Redesigning an antibody against a DUF4377 protein

The target is a DUF4377 domain-containing protein from Flavobacteriaceae: MALALIVILTFSNCSGDDSFEFSPDPTCGRNINFIVEVIPEGAGIVNRSEYVNSFGLNGLMPFQVIEYFAIPADGYQFIKWDLAPIADREENPISLIPCDINPVYTTVRIKAIFELREE

The starting antibody Fv, numbered sequentially along each chain, is: VH: QVHLVQSGSELKKPGASVKVSCKASGYTFKYRSIKWVRQAPGQGLEWMGWISTDSGKLAYAQGFTGRFVFSLDTSVDTAFLEISSLKTEDTGIYYCATGLYSSNPRDPTLYDALAVWGRGTLVTVSS VL: QSVLTQPPSASGTPGQSVNISCSGSSSIIGRRHVYWYQQLPGTAPKLLIYRNNQRPSGVPDRFSGSKSDTSASLAISGLRSEDEADYYCATKDNFLDNWLFGGGTKLTVL

Backbone model:
């Protein structure tokens, strides 16, 4: 029922070289709390990095990429990510793209699972 | 040395059930989920879904949410696909697949791809 | 539903080069990595290219991959008779761990 309020957004392009051009949000409106755990405690660390990638004509469709890289402590090996409330993932680093996440998810728990290496 | 050994071909009539097995060896079973892929005769690869061999968490692709059931017997490192109320259009080769296990944490690409495949189990459903 | 489109067939002669295309939407190709699987006759698929353009150990460098926002391409140079196979492009949903396969391309080496 708020479609009438959108009229303001459709006229922002009246001037040629002004800053009113709409810039797409690289998070697609997601505000996700990512909670990182290391299992078992002390078995490794998790490094987070992020960048903005793009697609579309001239790169006008940006999207955020968040990477988590699990680094085992001495004697440990990385096994998998246990992602609640969603899928287990086995790659490392793992790339998460907020634009691909259903907006119903506001918290994603990321457990890096490590085990001691066998001889 | 990682292997997925699938059960042999099955010939079934419509309305019957079939249970395909996929026995893993050469790695610790709970470390990698089992993925299932179907290929109908003369057709392409079709994603069916996956099952976590650690937690039993699973997901079915659209179109496989009814008569298809993934299950595990972790005591013998085996995943199963059961198809109930078989139809002739269920005829095809059913593959299990998984990612390679590596102790190198900087080798993520083998983990995020279907790197190891079983040979496939042909299921034929005909009257 | 999302679709990856491949030509149903491709052909070349030994020593030539061939490209196999894979088309899709920006959300399934532009945002995601593209993978290629080779299926030799009567065998299970084999991983050929991962993450757009990377080769696993044992895959010859005459196989290469590339992508743009809405398409990907598998290039095979120096064609050999052993390259006669079906080739599938694929993407993976990075959140739900679901695979999407193209329809496949049958490559004939004449």
């Amino acid at each position: 029922m708020a479609l009438a309020l959108i009229v303001i957004l459709t006229f922002s392009n009246c001037s040629g070289d002004d800053s009113f051009e709409f810039s797409p949000d690289p998070t697609c409106g997601r505000n996700i709390n990512f909670i990182v755990e290391v299992i078992p405690e002390g078995a490794g660390i998790v490094n987070r990095s992020e960048y903005v990638n793009s697609f579309g004509l001239n790169g006008l469709m940006p999207f955020q990429v968040i990477e988590y890289f699990a680094i085992p402590a001495d004697g440990y090996q990385f096994i998998k990510w246990d992602l609640a409330p969603i899928a287990d993932r086995e790659e490392n680093p793992i790339s998460l793209i907020p634009c691909d996440i259903n907006p119903v998810y506001t918290t994603v728990r990321i457990k890096a699972i490590f085990e001691l290496r066998e001889e | 040395q990682v292997h997925l050994v699938q059960s042999g071909s099955e010939l079934k009539k419509p309305g019957a059930s079939v249970k395909v097995s996929c026995k893993a060896s050469g790695y610790t079973f709970k470390y990698r989920s089992i993925k299932w892929v179907r290929q109908a005769p003369g057709q392409g690869l079709e994603w069916m879904g996956w099952i976590s061999t650690d937690s039993g968490k699973l997901a079915y692709a659209q179109g496989f949410t009814g008569r298809f059931v993934f299950s595990l017997d972790t005591s013998v490192d085996t995943a199963f696909l059961e198809i109930s109320s078989l139809k002739t259009e269920d005829t095809g080769i059913y593959y299990c697949a998984t990612g390679l296990y590596s102790s190198n944490p900087r080798d993520p690409t083998l983990y995020d791809a279907l790197a190891v495949w079983g040979r496939g189990t042909l299921v034929t459903v005909s009257s | 539903q999302s679709v990856l489109t491949q030509p149903p067939s491709a052909s070349g002669t030994p020593g030539q080069s061939v490209n196999i295309s894979c088309s899709g939407s920006s959300s399934i190709i532009g945002r995601r990595h593209v993978y290629w699987y080779q299926q030799l006759p009567g065998t299970a698929p084999k991983l050929l290219i991962y993450r757009n353009n990377q080769r696993p150990s044992g895959v010859p460098d005459r196989f290469s991959g590339s992508k743009s926002d809405t398409s990907a391409s598998l290039a095979i140079s120096g064609l050999r008779s052993e390259d006669e196979a079906d080739y599938y492009c694929a993407t993976k949903d990075n959140f739900l761990d679901n695979w999407l396969f193209g329809g496949g391309t049958k490559l004939t080496v004449l």

All structures and outcomes here are computed predictions, and none has been measured in an experiment.

Does the VH Thr109Arg/Leu110Tyr variant outperform the starting design at binding? Yes, it is predicted to. Neither original residue in CDR-H3 keeps a steady contact with the target. The arginine just grazes target Asn92, and the tyrosine finds no lasting partner. Elsewhere, VH Ser103 now rests against target Gln77, and VL Phe95 against target Leu83. The benefit may be indirect, since the new side chains' contacts do little to explain it. This variant becomes the incumbent, the design that further substitutions build on.

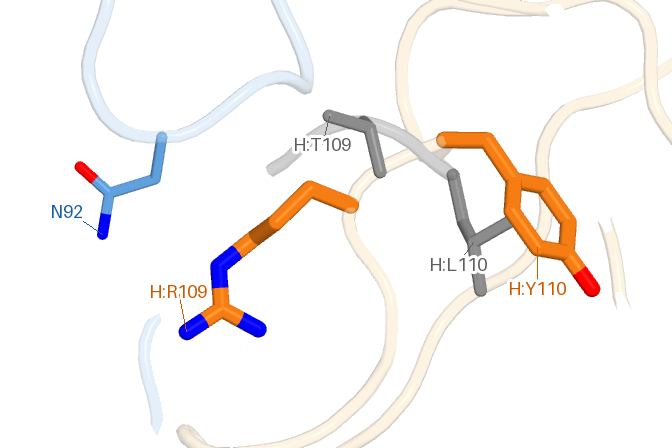
VH Thr109Arg/Leu110Tyr near target Asn92, with old side chains in gray, new ones in orange and the target in blue. The close-ups each come from a single predicted structure, whose polar contacts are dashed; the text follows the consensus of the predictions, so the two can differ.

Could VH Asp54Trp/Ser103Thr give the binder a tighter hold on the target? No, the predicted hold stays similar. In CDR-H2, Asp54 forms a salt bridge with target Lys80. Tryptophan gives that up but spreads across target Ile79, Lys80, Ile113 and Glu115. In CDR-H3, Thr103 meets target Gln77 more lightly than serine does, and VH Tyr101 leaves target Ile79. The broader packing may roughly repay these losses. The incumbent stays.

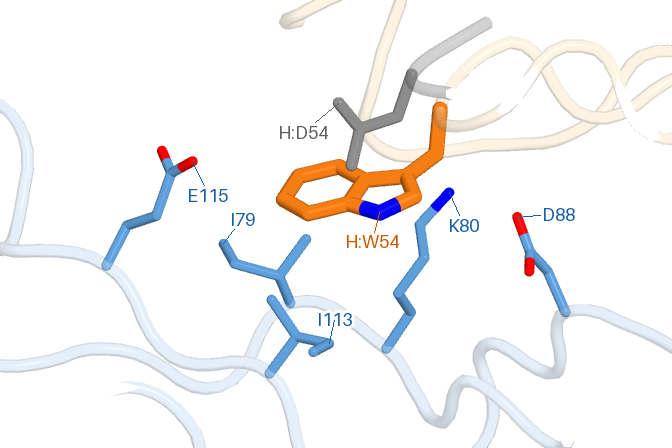
VH Asp54Trp with target Ile79, Lys80, Ile113 and Glu115.

How would binding shift if the binder took on VH Asp112Asn/VL Asn94Phe? It is predicted to weaken sharply. Asp112 in CDR-H3 sits near the like-charged target Glu91, and asparagine removes that repulsion while lying against target Glu90 and Glu91. In CDR-L3, Phe94 keeps the backbone hydrogen bond to target Arg89 and adds contact with target Ser95. These local changes do not explain the drop, but losses elsewhere might: VH Ser52 no longer bonds to target Asp88, and contacts with target Ile79 and Leu83 disappear. Neither substitution is kept.

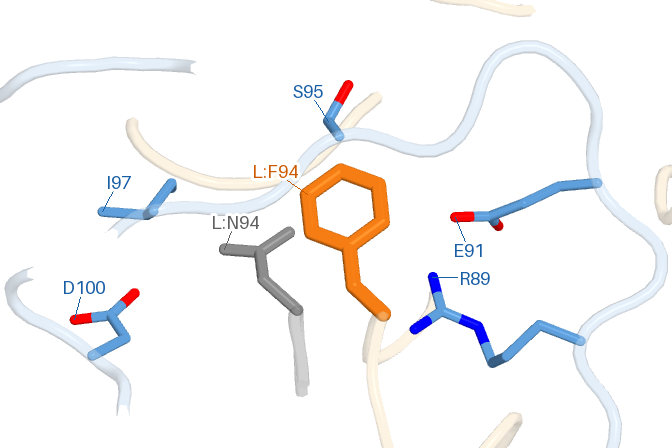
VL Asn94Phe with target Arg89, Glu91 and Ser95.

Does the VL Arg31Tyr/Asp97Gly variant outperform the incumbent? Yes, its modelled binding is better. Arg31 in CDR-L1 lies against target Phe55, Phe63, Ile97 and Cys99 and forms a salt bridge with target Asp100. Tyrosine loses the bridge but covers much the same patch, whose largely hydrophobic surface plausibly suits a ring. In CDR-L3, Gly97 retains little of the aspartate's contact with target Arg89. Meanwhile VH Tyr31 gains a hydrogen bond to target Gln77 and VH Leu100 settles against target Glu90 and Glu91, although VH Arg32 loses contacts. Neither substitution can be credited alone, and both carry forward.

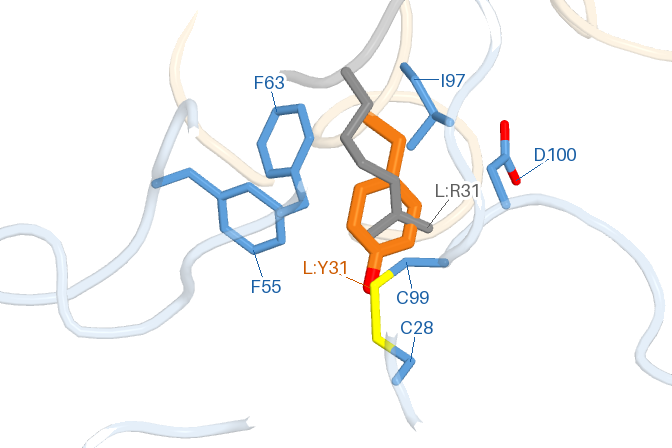
VL Arg31Tyr with target Phe55, Phe63, Ile97, Cys99 and Asp100.

Could VH Arg32Ser/Ser33Lys tighten the hold? No, a much looser hold is predicted. In CDR-H1, Arg32 only brushes target Glu90, but Ser33 hydrogen-bonds to it through both backbone and side chain. Lysine offers a complementary charge, yet may be too long for a site that fits a small hydroxyl. The variant cannot be placed reliably on the target, so its contacts are unknown. The incumbent stands.

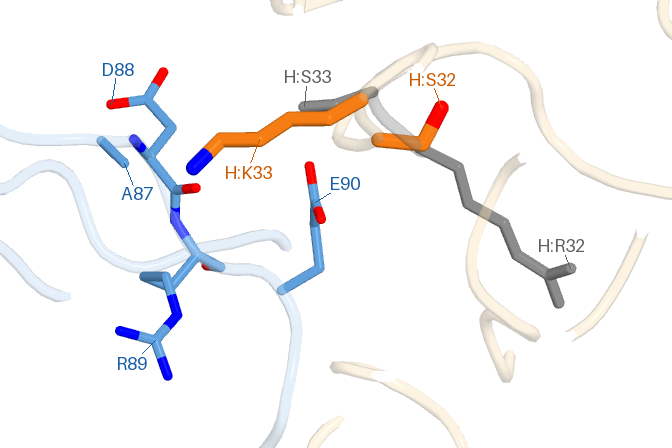
VH Arg32Ser/Ser33Lys laid onto the incumbent's pose, with target Ala87, Asp88, Arg89 and Glu90.

What would happen to binding with VH Ser33Gly/VL Asn94Ile? It is expected to weaken greatly. Glycine keeps the backbone hydrogen bond to target Glu90 but has no hydroxyl to make the other. Ile94 loses the asparagine's backbone bond to target Arg89, and VH Trp50 comes away from target Ala87. Both substitutions remove bonds to the same stretch of the target, so either could be responsible. Both are discarded.

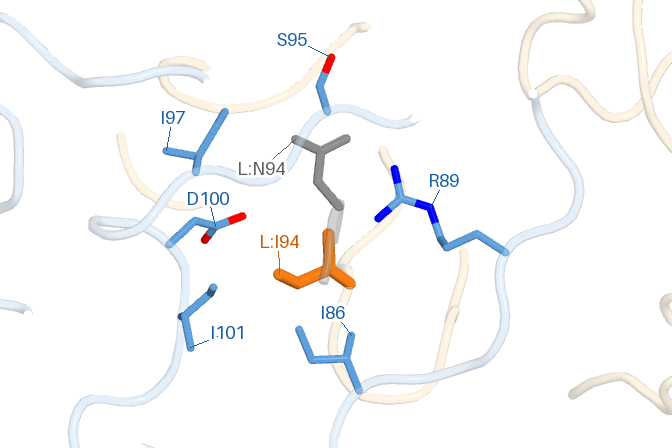
VL Asn94Ile with target Ile86, Arg89, Ser95 and Ile97.

Does the VH Pro108Ala/VL Phe95Leu variant bind better than the incumbent? Yes, it is predicted to outperform it. Pro108 in CDR-H3 rests on target Phe69, which alanine only skims. In CDR-L3, Phe95 contacts target Ile86, Ile101, Tyr105 and Val108. The smaller leucine keeps Ile86 and Tyr105 and adds a backbone hydrogen bond to target Arg89. VH Asp54 and Lys57 also gain packing against target Lys80 and Ala87, respectively. Trimming these side chains may let the loops seat more closely. The pair joins the incumbent.

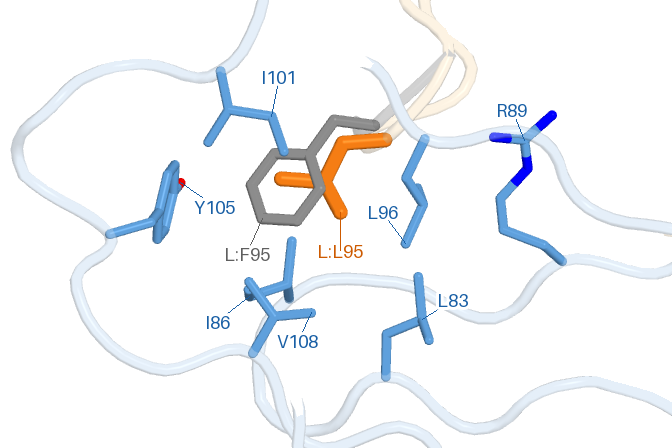
VL Phe95Leu with target Ile86, Arg89, Ile101, Tyr105 and Val108.

Could VH Tyr31Gln/Tyr111Asp give a firmer grip? No, the computed grip is far looser. Tyr31 in CDR-H1 hydrogen-bonds to target Gln77 and leans on target Ile79, while Tyr111 in CDR-H3 just reaches target Glu91. No dependable model of the new complex emerges. Losing the Tyr31 ring and placing an acid near that glutamate are both plausible causes. The incumbent is unchanged.

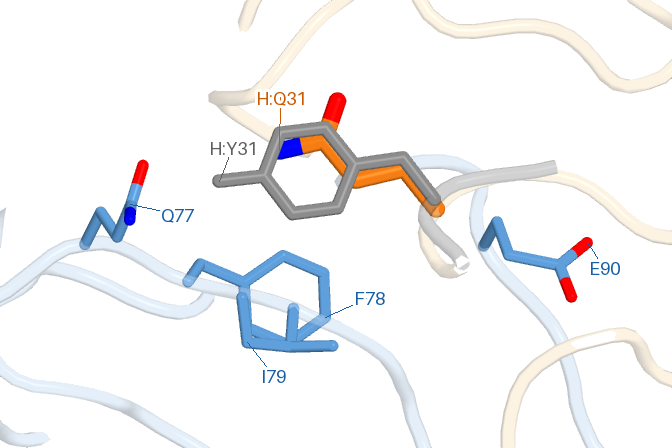
VH Tyr31Gln laid onto the incumbent's pose, with target Gln77, Phe78, Ile79 and Glu90.

How would binding respond to VH Arg109Leu/VL Ser27Pro? It is predicted to weaken. In the incumbent, Arg109 now lies against target Phe69 and Pro93, whereas leucine only grazes target Asn92, perhaps for lack of reach. In CDR-L1, proline loses the serine's faint contact with target Asp100. Elsewhere, VH Tyr31 switches its hydrogen bond from target Gln77 to Glu115, and VH Ser52 and Ser55 lose contacts with target Asp88. The variant is set aside.

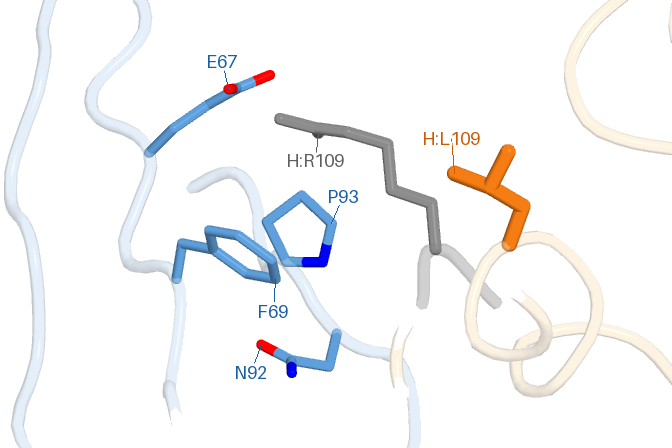
VH Arg109Leu with target Glu67, Phe69, Asn92 and Pro93.

Does the VH Tyr31Phe/Ser33Arg variant outperform the incumbent? No, it is predicted to underperform by a wide margin. Phenylalanine lacks the hydroxyl that tyrosine can offer target Gln77, and arginine puts a long side chain where serine bonds to target Glu90. The resulting pose is too uncertain to read. Together with the lysine variant, this suggests that positive charge cannot replace a good fit at VH position 33, though neither was tried alone. The incumbent remains.

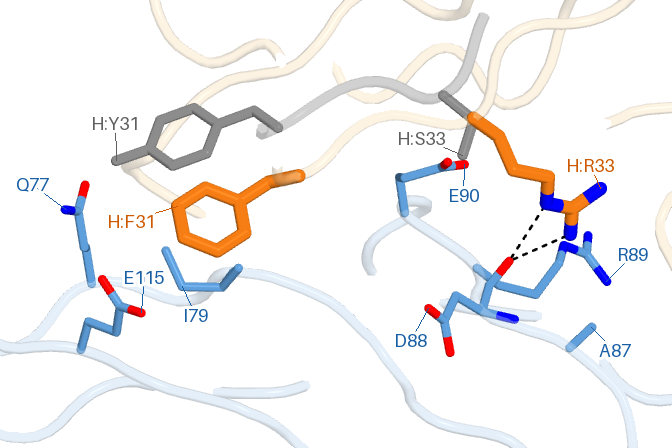
VH Tyr31Phe/Ser33Arg with target Gln77, Ile79, Asp88 and Glu90.

Could VH Arg109Gly/VL Gly97Thr make the hold tighter? No, the modelled hold is much looser. Gly109 gives up the arginine's packing against target Phe69 and Pro93 and may make CDR-H3 floppier. Thr97 turns a faint contact with target Arg89 into a hydrogen bond to the backbone of target Asp88, but VH Ser52, Ser55 and Lys57 lose contacts with target Asp88 or Ala87. The new bond apparently cannot compensate, and neither substitution is kept.

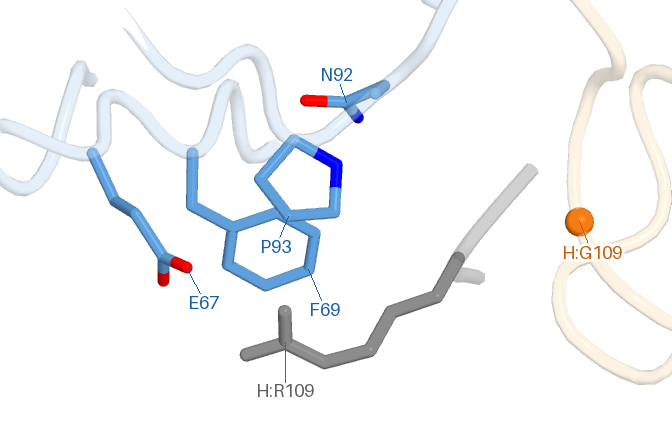
VH Arg109Gly with target Glu67, Phe69, Asn92 and Pro93.

How would binding shift with VH Tyr31Ile/Tyr111Trp? It is expected to weaken a great deal. Isoleucine loses the tyrosine's hydrogen bond to target Gln77 and only brushes target Ile79. Trp111 trades a light touch on target Glu91 for packing against target Phe78, but CDR-H2 again loses contacts with target Ala87 and Asp88. These losses seem to outweigh the new packing, and the incumbent stays.

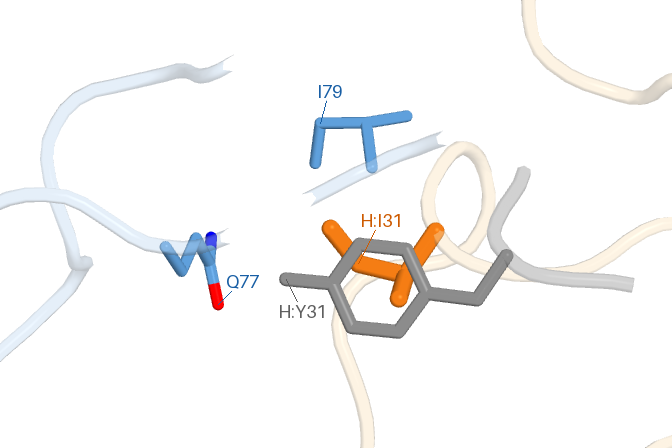
VH Tyr31Ile with target Gln77 and Ile79.

Does the VH Tyr110Gly/VL Ser26Leu variant beat the incumbent at binding? No, it is predicted to fall far short. Tyr110 now shares a backbone-to-backbone hydrogen bond with target Asn92, and glycine keeps it. In CDR-L1, Leu26 contacts target Phe63 where serine contacts target Phe55. VH Arg106 gains a salt bridge to target Asp74, while VH Ser52 and Asp54 lose contacts with target Asp88 and Lys80. The tyrosine may support the loop's shape, or the leucine may shift the pose, but the contacts cannot settle which. The variant is dropped.

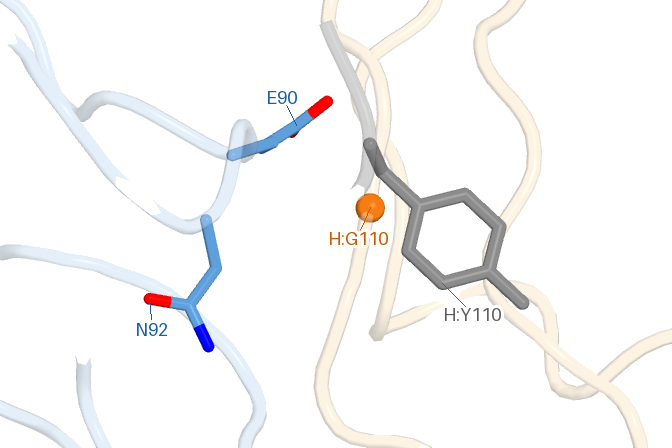
VH Tyr110Gly with target Glu90 and Asn92.

Could VH Ser33Met/Arg109Glu strengthen the hold? No, a far looser hold is predicted. Methionine cannot reproduce the serine's hydroxyl bond to target Glu90. Glutamate replaces the arginine lying on target Phe69 and Pro93, and could be repelled by nearby target Glu67. Both explanations are guesses from chemistry, because the variant has no trustworthy bound arrangement. The incumbent is retained.

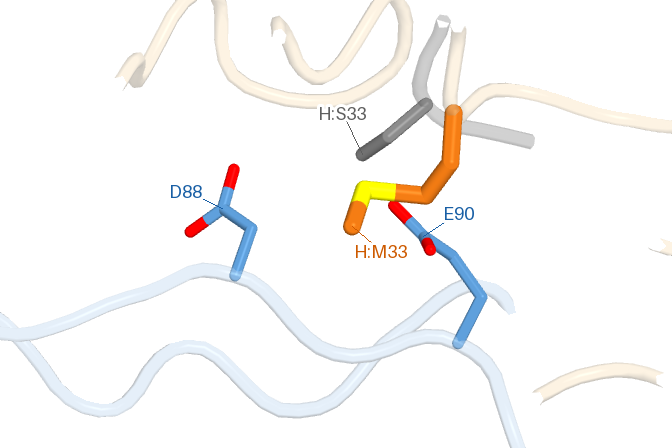
VH Ser33Met laid onto the incumbent's pose, with target Asp88 and Glu90.

The best design overall carries VH Pro108Ala/Thr109Arg/Leu110Tyr and VL Arg31Tyr/Phe95Leu/Asp97Gly, and is predicted to bind far better than the start. Its sequence is: VH: QVHLVQSGSELKKPGASVKVSCKASGYTFKYRSIKWVRQAPGQGLEWMGWISTDSGKLAYAQGFTGRFVFSLDTSVDTAFLEISSLKTEDTGIYYCATGLYSSNPRDARYYDALAVWGRGTLVTVSS VL: QSVLTQPPSASGTPGQSVNISCSGSSSIIGYRHVYWYQQLPGTAPKLLIYRNNQRPSGVPDRFSGSKSDTSASLAISGLRSEDEADYYCATKDNLLGNWLFGGGTKLTVL

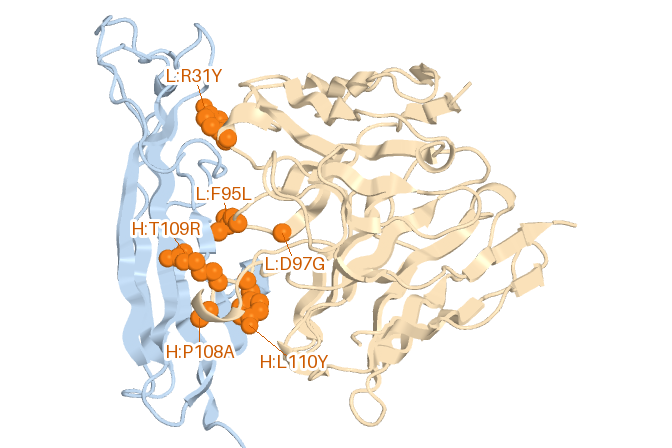
The whole final complex, with the target in pale blue, the binder in pale orange and the substituted side chains as orange spheres.

The predictions favor a binder that closely fits the target's charged stretch from Asp88 to Glu91. VH Ser33 supplies a small hydroxyl for target Glu90. VH Ser52 and Ser55 hydrogen-bond to target Asp88, and VH Lys57 forms salt bridges with target Asp82 and Asp88. Target Arg89 pairs with VH Asp112 and bonds to the backbones of VL Asn94 and Leu95. Further salt bridges link VH Lys30, VH Asp54 and VL Arg32 to target Glu115, Lys80 and Asp100, respectively, although the Asp54 bridge appears exchangeable for aromatic packing.

Around this center, the models favor tyrosine at VH 31 for target Gln77 and Ile79, tyrosine at VL 31 for the patch around target Phe55 and Phe63, and a medium-sized hydrophobic residue at VL 95 for target Ile86 and Tyr105. In CDR-H3 they favor a long arginine at 109, reaching target Phe69 and Pro93, with tyrosine beside it. Substitutions were always tried in pairs, so each single-position preference is an inference. With that caveat, the predictions argue against enlarging VH Ser33 or removing its hydroxyl, replacing VH Tyr31, putting a bulky hydrophobic residue at VL 94, placing glycine at VH 109 or 110, and gaining outlying contacts at the expense of those between CDR-H2 and target Asp88.